Target, a bacterial polymerase nucleotidyl transferase domain-containing protein: MIDLNKIKSILIQLKPELLLKYPIASIGLFGSVVRDDFNTNSDIDIIVDFNGNIGIEFVTLAEELEQKLNRKVDLVSRGGIKQKYFNVIEPEIIYV

Starting nanobody binder, numbered sequentially along its chain: EVQLVESGGGLVQAGGSLRLSCVASGILIGFIPVAWYRQPPGNERDWVATILASYTFYADSVKGRFTVSRDNAKNTLYLQMNSLEPEDTATYYCWDDVKEIWGQGTLVTVSS

Folding the sequences together gives this model.
Amino acid sequence: MIDLNKIKSILIQLKPELLLKYPIASIGLFGSVVRDDFNTNSDIDIIVDFNGNIGIEFVTLAEELEQKLNRKVDLVSRGGIKQKYFNVIEPEIIYV
Amino acid sequence: EVQLVESGGGLVQAGGSLRLSCVASGILIGFIPVAWYRQPPGNERDWVATILASYTFYADSVKGRFTVSRDNAKNTLYLQMNSLEPEDTATYYCWDDVKEIWGQGTLVTVSS
């Protein structure tokens, strides 16, 4: 069973190579994975802020994270969501 | 090209239920905020519900009666509408919050 600590460890190990491939400013976990309701069927919610242009690479990043985490990932771009939604998410984000 | 196609509207009695669908193409709805809006006859479009990752958000007027969900494998957004009232009569639209694109709409009429 993958839990929050294992997911954080995997992301911390992956982060240096991801930063070389993608214009990532920050990457964080949120949603059920950081709460008590995470289970074997839960997707991993990941929020990324970018400091450069991103196009089709967004989908490639999501697929790479799914492969490395061996689990479905809901990848969200910080720049792609309005402040009102971010205000709800922000307090629980755990950045790696 | 992004397209959003709503379906499932129709005539329903007060107290009844309907499930609306929005099939997306040209985008993957699992990665963006997607929403339902509705436009009552002669009025402006009103926000109904938004889904983002594992989060759902609802207008006060529909909380407890409507449920937004999605099926990422079918690239489809859903709105389950229960306990319908005549005030829910509207054309319902799917909205891509990033591309700012509307679907064509599906009409829901709730009769007394």

All structures and outcomes here were computed rather than measured, with each change judged by how a structure prediction model rated the interface.

## Trial 1: S54Y

The first change was S54Y in the binder's CDR2 loop, where the serine made a hydrogen bond to target D45. By the model, the variant was less likely to bind than the starting design, which remained the reference. No reliable pose emerged to show where the tyrosine went. Its hydroxyl sits much farther from the backbone than serine's, so it probably could not stand in as a partner for the aspartate.

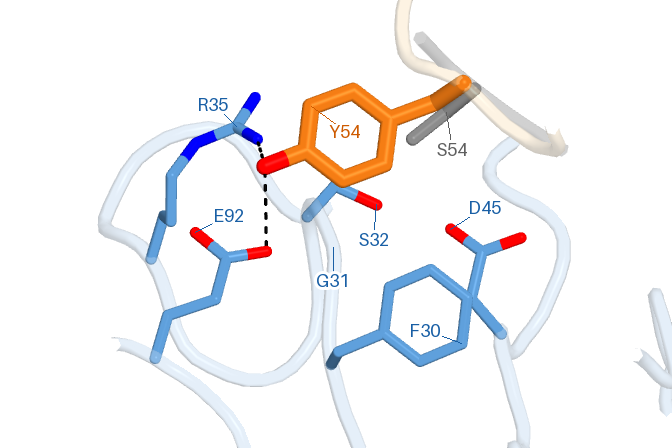
Binder change S54Y, with the old side chain in gray, the new one in orange, and target residues including R35, D45 and E92 in blue. Here and below, any dashes link polar atoms that lie close in one sampled model; the description keeps to bonds found in a majority of the models.

## Trial 2: A53G and S54N

A53G and S54N altered neighbors in CDR2, an alanine that lay against target F30 and the serine bonded to target D45. The model rated the pair less likely to bind than the reference, and neither was kept. The variant's placement was uncertain. Glycine removes a methyl group and loosens the backbone, while asparagine shifts the hydrogen-bonding geometry, and either could have unsettled the loop.

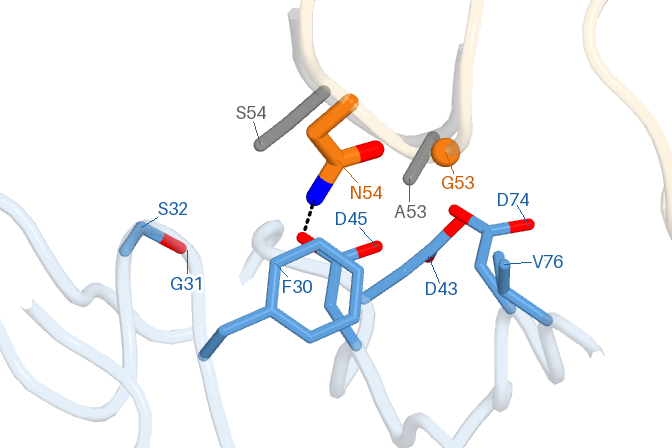
Binder changes A53G and S54N near target F30, D43, D45 and D74.

## Trial 3: D97Y

In CDR3, D97Y replaced an aspartate that rested against target K82 and formed a salt bridge with it. Binding became less likely in the prediction, so the reference stood. The new contacts could not be read with confidence, but a neutral tyrosine cannot form that salt bridge, making the lost charge a plausible cause.

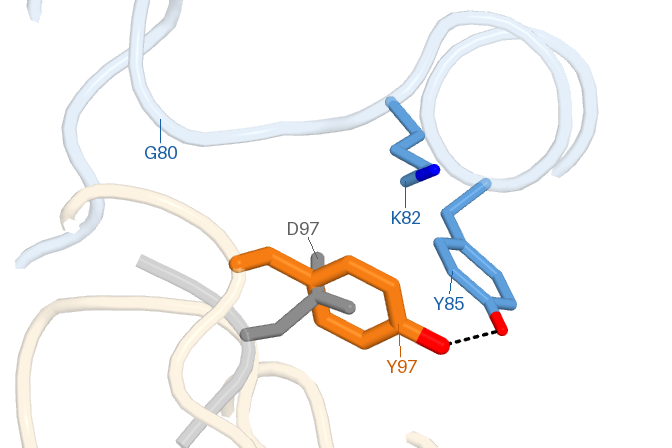
Binder change D97Y with target G80, K82 and Y85.

## Trial 4: L52W

Binder L52, in CDR2, sat against a hydrophobic patch formed by target V76, I81 and Y85. With L52W, the design was modelled as less likely to bind, and the change was dropped. The model did not settle on a pose. Tryptophan is also hydrophobic, but its broad, rigid rings may have needed more room than the patch offered.

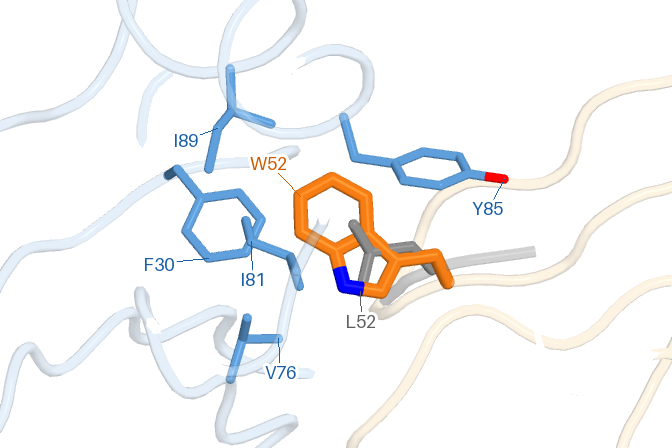
Binder change L52W among target V76, I81, Y85 and I89.

## Trial 5: L28F, F31H and P33A

This trial combined L28F, F31H and P33A in CDR1. The leucine had touched target V59, the phenylalanine target F58, A62 and L75, and the proline target I81 and Y85. Together the changes left the design less likely to bind, by the model, and they were set aside. There was no dependable structure to inspect. Reshaping these nonpolar contacts while removing proline's backbone restraint may have disturbed the loop, though no single change could be blamed.

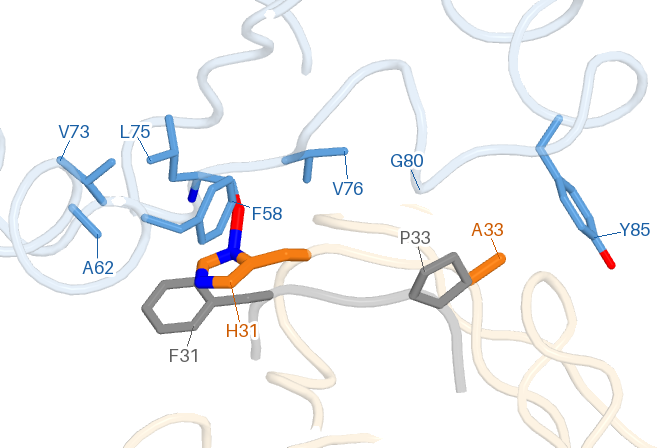
Binder changes F31H and P33A with target F58, A62, L75 and Y85.

## Trial 6: P33Y, S54P and F57L

P33Y in CDR1 was joined by S54P and F57L in CDR2. In the reference, the proline met target I81 and Y85, the serine bonded to target D45, and the phenylalanine leaned on target Y85 and V88. The model judged this variant less likely to bind, leaving the reference in place. Its contacts were unresolved. Proline has neither a hydroxyl nor a backbone NH to offer an aspartate, which may have mattered, as may the size changes at the other positions.

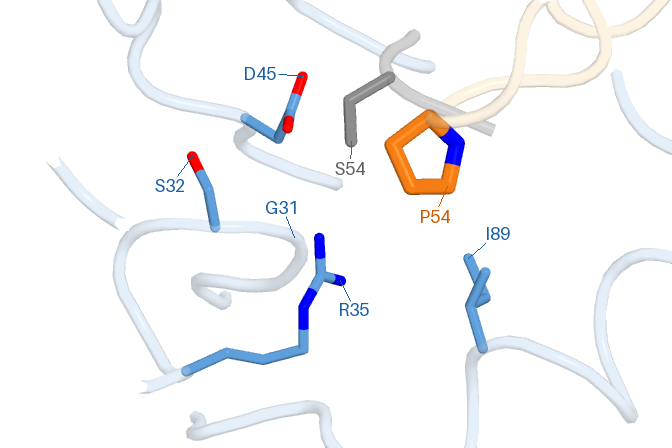
Binder change S54P near target G31, S32, R35 and D45.

## Trial 7: S54W, Y55K and F57W

S54W, Y55K and F57W all fell in CDR2. The serine had bonded to target D45, and the phenylalanine had touched target Y85 and V88. Between them, the tyrosine lay against target F30, V88 and I89 and hydrogen-bonded to target R35 and E92. The combination was predicted to be less likely to bind and was discarded. It gave no trustworthy pose. The tryptophans could have crowded the interface, and lysine may have been a poor match for nonpolar surface near an arginine.

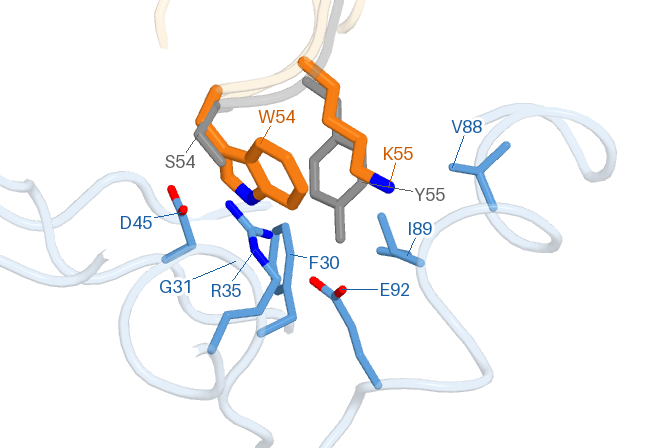
Binder changes S54W and Y55K with target F30, R35, D45 and E92.

## Trial 8: L52I

L52I exchanged the CDR2 leucine that touched target V76, I81 and Y85 for its isomer. By the model, this design was far more likely to bind, and it became the reference.

The isoleucine kept target I81 and Y85 and reached I89 in place of V76. Elsewhere, binder P33 gained contact with target G80, and binder Y55 settled against target E92. Isoleucine has the same volume as leucine but branches closer to the backbone, so the gain probably came from a shape that seated the loop better on the hydrophobic patch.

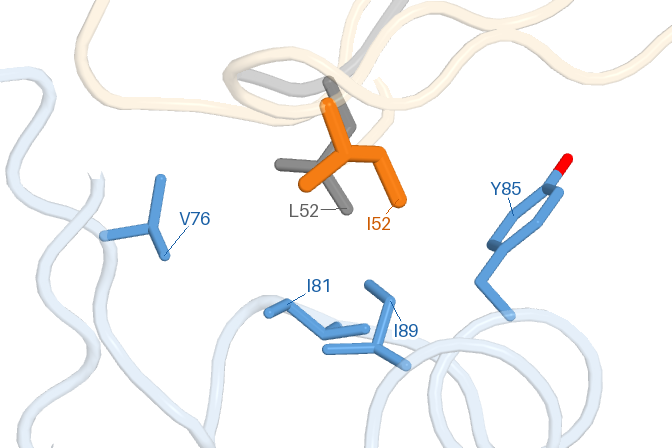
Binder change L52I among target V76, I81, Y85 and I89.

## Trial 9: T50S and D97S

T50S trimmed a CDR2 threonine that both touched and hydrogen-bonded to target Y85, while D97S removed the CDR3 acid paired with target K82. The prediction made this variant far less likely to bind than the new reference, and it was not kept. No convincing pose was found. Serine lacks both threonine's methyl group and aspartate's charge, so lost packing, a lost salt bridge or both could have been responsible.

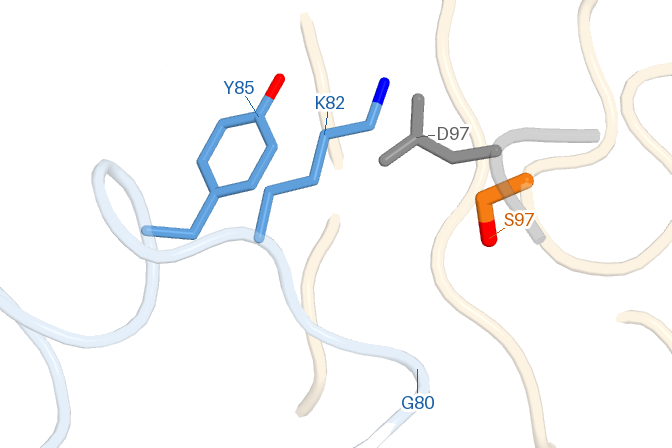
Binder change D97S, with the variant laid onto the earlier design's pose, beside target G80, K82 and Y85.

## Trial 10: Y55V and D97Y

Y55V was paired with D97Y. The CDR2 tyrosine now touched target F30, G31, V88, I89 and E92, with a hydrogen bond to the last, and the CDR3 aspartate still held target K82. Binding was far less likely according to the model, and the reference was unchanged. The variant could not be placed reliably. D97Y had already been unfavorable alone, which pointed to the missing salt bridge and left the valine's share unknown.

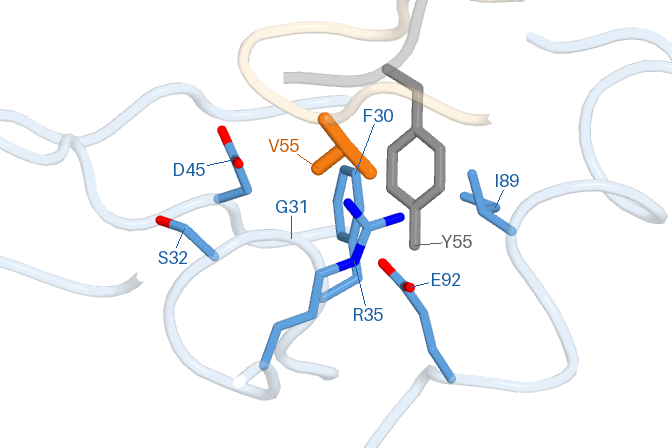
Binder change Y55V with target F30, G31, I89 and E92.

## Trial 11: T50R and I52L

T50R and I52L replaced the CDR2 threonine bonded to target Y85 and the isoleucine lying on target I81, Y85 and I89. The model found the result far less likely to bind, so both changes were dropped. The complex was too uncertain to yield contacts. Undoing the change from trial 8 might alone explain the loss, although a long, charged arginine may also have fitted poorly in the threonine's place.

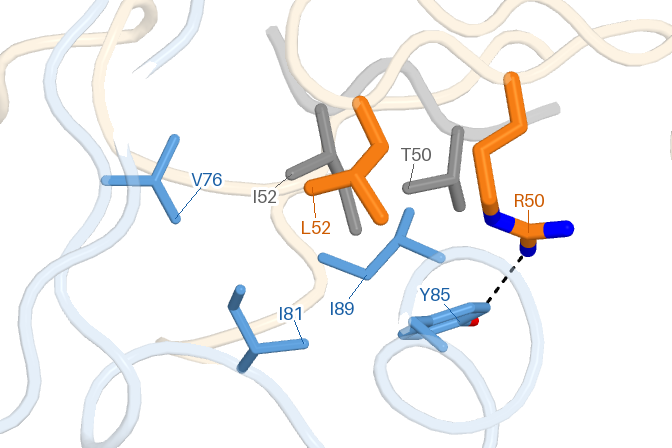
Binder changes T50R and I52L near target V76, I81, Y85 and I89.

## Trial 12: F31Y

F31Y added a hydroxyl to the CDR1 ring that rested on target F58, A62 and L75. The variant was about as likely to bind as the reference, by the model, and was not adopted. Tyrosine touched the same target residues as phenylalanine. The ring apparently did the work, while the hydroxyl was tolerated without adding anything clear.

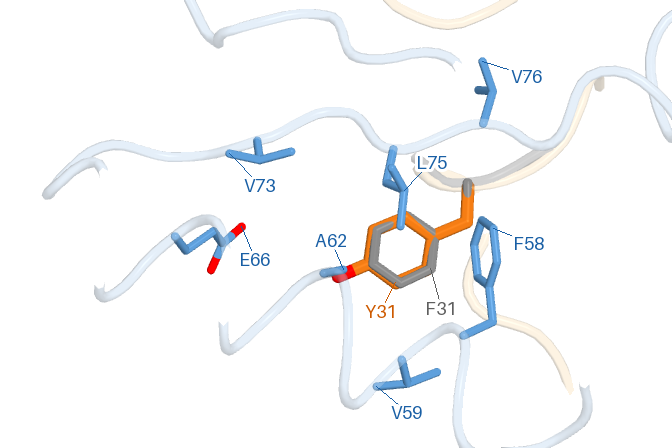
Binder change F31Y with target F58, A62, E66 and L75.

## Trial 13: G30Y, T50Y and I52Y

G30Y, T50Y and I52Y put tyrosines into CDR1 and CDR2. The glycine had only grazed target D74, L75 and V76, whereas the threonine bonded to target Y85 and the isoleucine contacted target I81, Y85 and I89. This design came out far less likely to bind in the model and went no further. No clear binding arrangement was predicted. Each change added bulk, so crowding was a reasonable guess, but it could not be traced to one position.

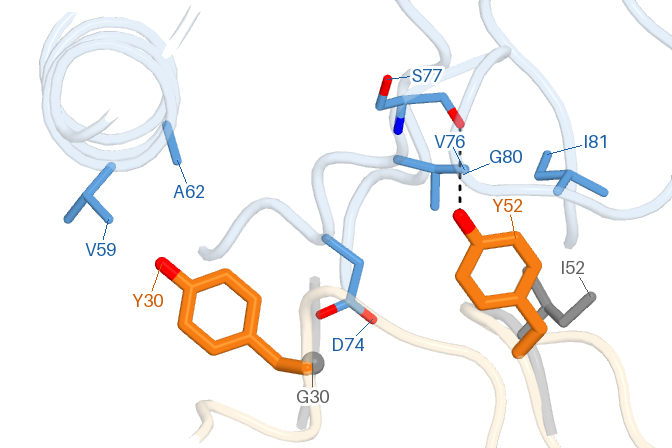
Binder changes G30Y and I52Y near target D74, V76, G80 and I81.

## Trial 14: F31Y and Y55I

F31Y returned alongside Y55I. The CDR1 phenylalanine had touched target F58, A62 and L75, and the CDR2 tyrosine had spanned target F30, G31, V88, I89 and E92, hydrogen-bonding to the glutamate. The model rated the pair more likely to bind, and both changes entered the reference.

Binder Y31 kept the phenylalanine's contacts, while binder I55 touched only target F30 and G31. A salt bridge also appeared between binder E100 and target K82. Since F31Y alone had made little difference, Y55I probably drove the gain, at least in this pairing. Its reduced contacts did not explain why, though a compact hydrophobic side chain may have let the rest of the binder sit better.

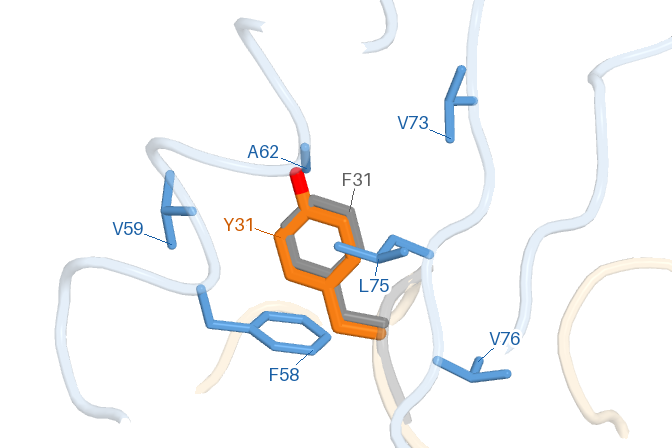
Binder change F31Y beside target F58, V59, A62 and L75.

## Trial 15: A53V

A53V enlarged a CDR2 alanine tucked against target F30 and D45. That small addition made the design far less likely to bind, by the model, and alanine was retained. The prediction offered no firm pose. Valine's branched side chain probably exceeded the space available, and it may have displaced binder S54 from target D45.

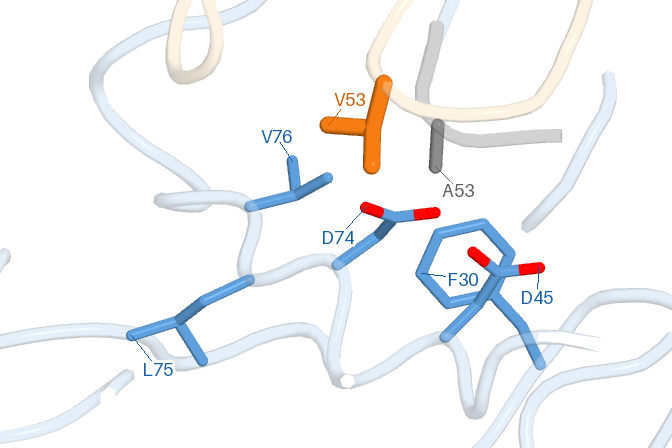
Binder change A53V with target F30, D45, D74 and V76.

## Trial 16: F57W

F57W was tried alone, replacing the CDR2 phenylalanine that lay across target Y85 and V88. Compared with the reference, the variant was predicted to be far less likely to bind and was rejected. Its contacts could not be assigned reliably. An aromatic side chain was evidently not enough, which suggested that this stretch of target helix suited the size and shape of the smaller ring.

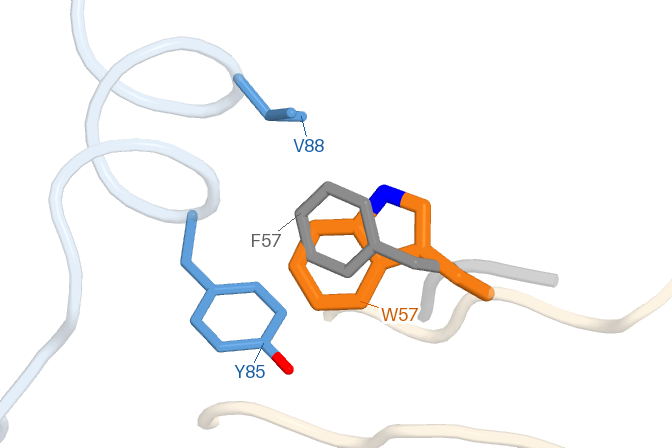
Binder change F57W beside target Y85 and V88.

## Trial 17: L28F, P33Y and D97E

L28F and P33Y in CDR1 accompanied D97E in CDR3. The leucine had just brushed target V59, the proline sat on target G80 and I81, and the aspartate paired with target K82. By the model, the variant was far less likely to bind, and the reference held.

Each new residue nevertheless found a partner. Binder F28 met target I56, and binder E97 kept the salt bridge. Binder Y33 touched target G80, I81, K82 and Y85 and hydrogen-bonded to the lysine's backbone. However, binder Y31 lost target A62 and L75, and binder E100 lost its salt bridge, although binder I55 gained target I89. The larger side chains may have won local contacts at the expense of the overall fit of CDR1.

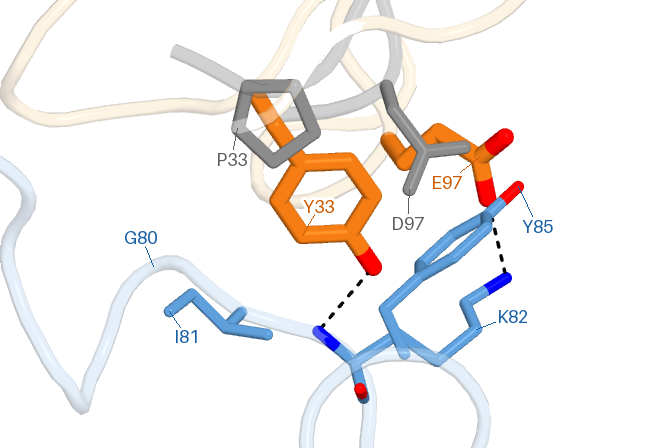
Binder changes P33Y and D97E with target G80, I81, K82 and Y85.

## Trial 18: G30R, Y31H and K99S

G30R and Y31H in CDR1 were combined with K99S in CDR3. The glycine had made only glancing contact with target L75 and V76, the tyrosine rested on target F58, A62 and L75, and the lysine had no consistent target partner. The design was more likely to bind in the model's estimate and became the reference, carrying all three changes.

Binder R30 formed salt bridges with target D43 and D74 and a hydrogen bond to the backbone of target V73. Binder H31 touched target F58, D74 and L75 and bonded to that leucine's backbone, while binder S99 made no lasting contact. Binder A53 also gained target D74, whereas binder N72 lost its hydrogen bond to that aspartate and binder E100 its salt bridge to target K82. Matching the acidic patch and bonding to the target's strand plausibly outweighed those losses, but no change was tested separately.

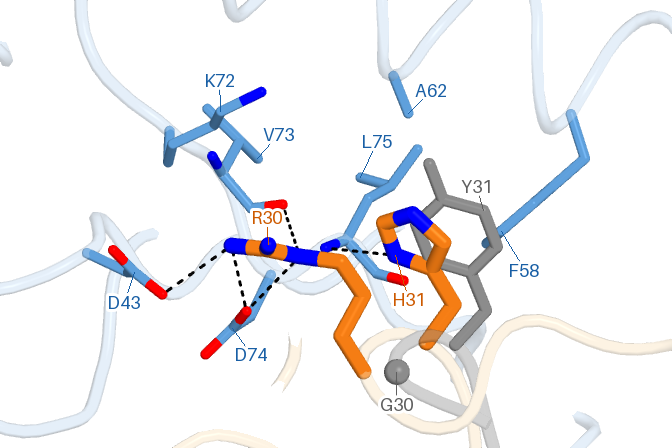
Binder changes G30R and Y31H with target D43, F58, V73, D74 and L75.

## Trial 19: R30L and P33Q

R30L and P33Q replaced the CDR1 arginine that engaged target D43, D74 and V73 and the proline that sat on target G80 and I81. The model judged binding far less likely, and neither change was carried forward.

The leucine found no consistent contact, and the glutamine only skimmed the proline's former partners. Binder H31 lost both its packing and its hydrogen bond with target L75, and binder D97 no longer packed against target K82. Removing the positive charge and the rigid proline together probably loosened CDR1, though their shares could not be separated.

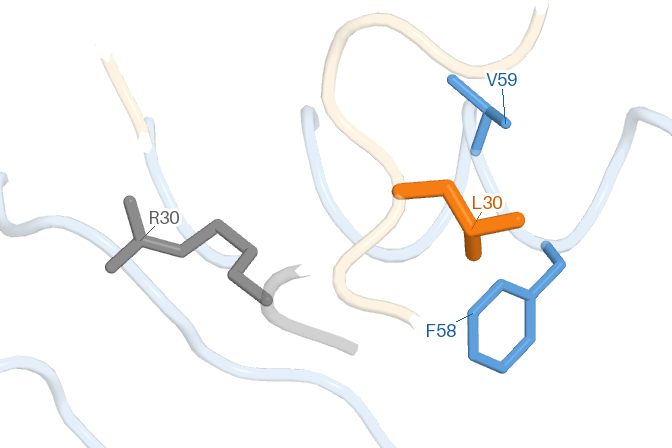
Binder change R30L, with the old binder laid onto the new pose, near target F58 and V59.

## The final design and what the target favors

The best design came from trial 18 and carried G30R, F31H, L52I, Y55I and K99S relative to the start. By the model, it was far more likely to bind than the starting nanobody, and its interface was predicted with confidence.

Final binder: EVQLVESGGGLVQAGGSLRLSCVASGILIRHIPVAWYRQPPGNERDWVATIIASITFYADSVKGRFTVSRDNAKNTLYLQMNSLEPEDTATYYCWDDVSEIWGQGTLVTVSS

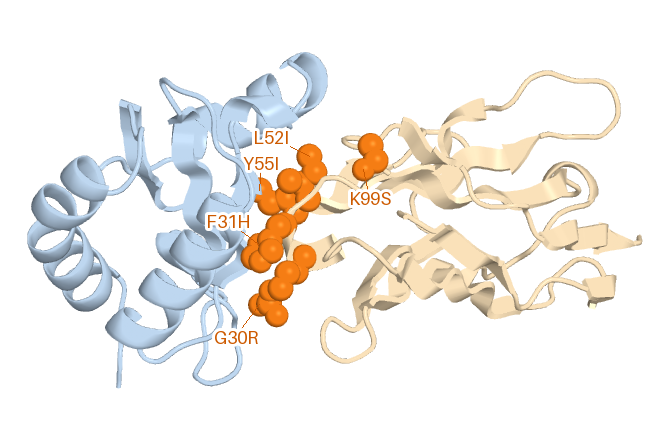
The whole final complex, with the target in pale blue, the binder in pale orange, and side chains that differ from the start as orange spheres.

The predictions favored a closely fitted CDR2 over the target's hydrophobic surface. The clearest preference was for isoleucine at binder position 52, against target I81, Y85 and I89. Around it, binder T50 offered target Y85 a hydrogen bond and packing, binder F57 laid a ring on target Y85 and V88, and binder I55 supplied a compact nonpolar group for target F30 and I89. Small residues were preferred at binder positions 53 and 54, with alanine against target F30 and serine bonded to target D45.

Beyond that surface, the predictions favored complementary charges and hydrogen bonds. Target D43 and D74 were met by binder R30 and the framework residues R70 and N72, and target K82 by the acidic binder D97. Binder position 31 accepted several rings against target F58, with histidine also bonding to the backbone of target L75 when arginine sat beside it. Binder P33 and V98 covered the target loop around G80.

The model argued against extra bulk at binder positions 52, 53, 54 and 57 and against tyrosine in place of the acid at 97, each on the evidence of a single change. Replacing binder R30, P33 or T50 also looked unfavorable, though only in combinations. Overall, the predictions rewarded matching shape and charge more than larger side chains or added contacts.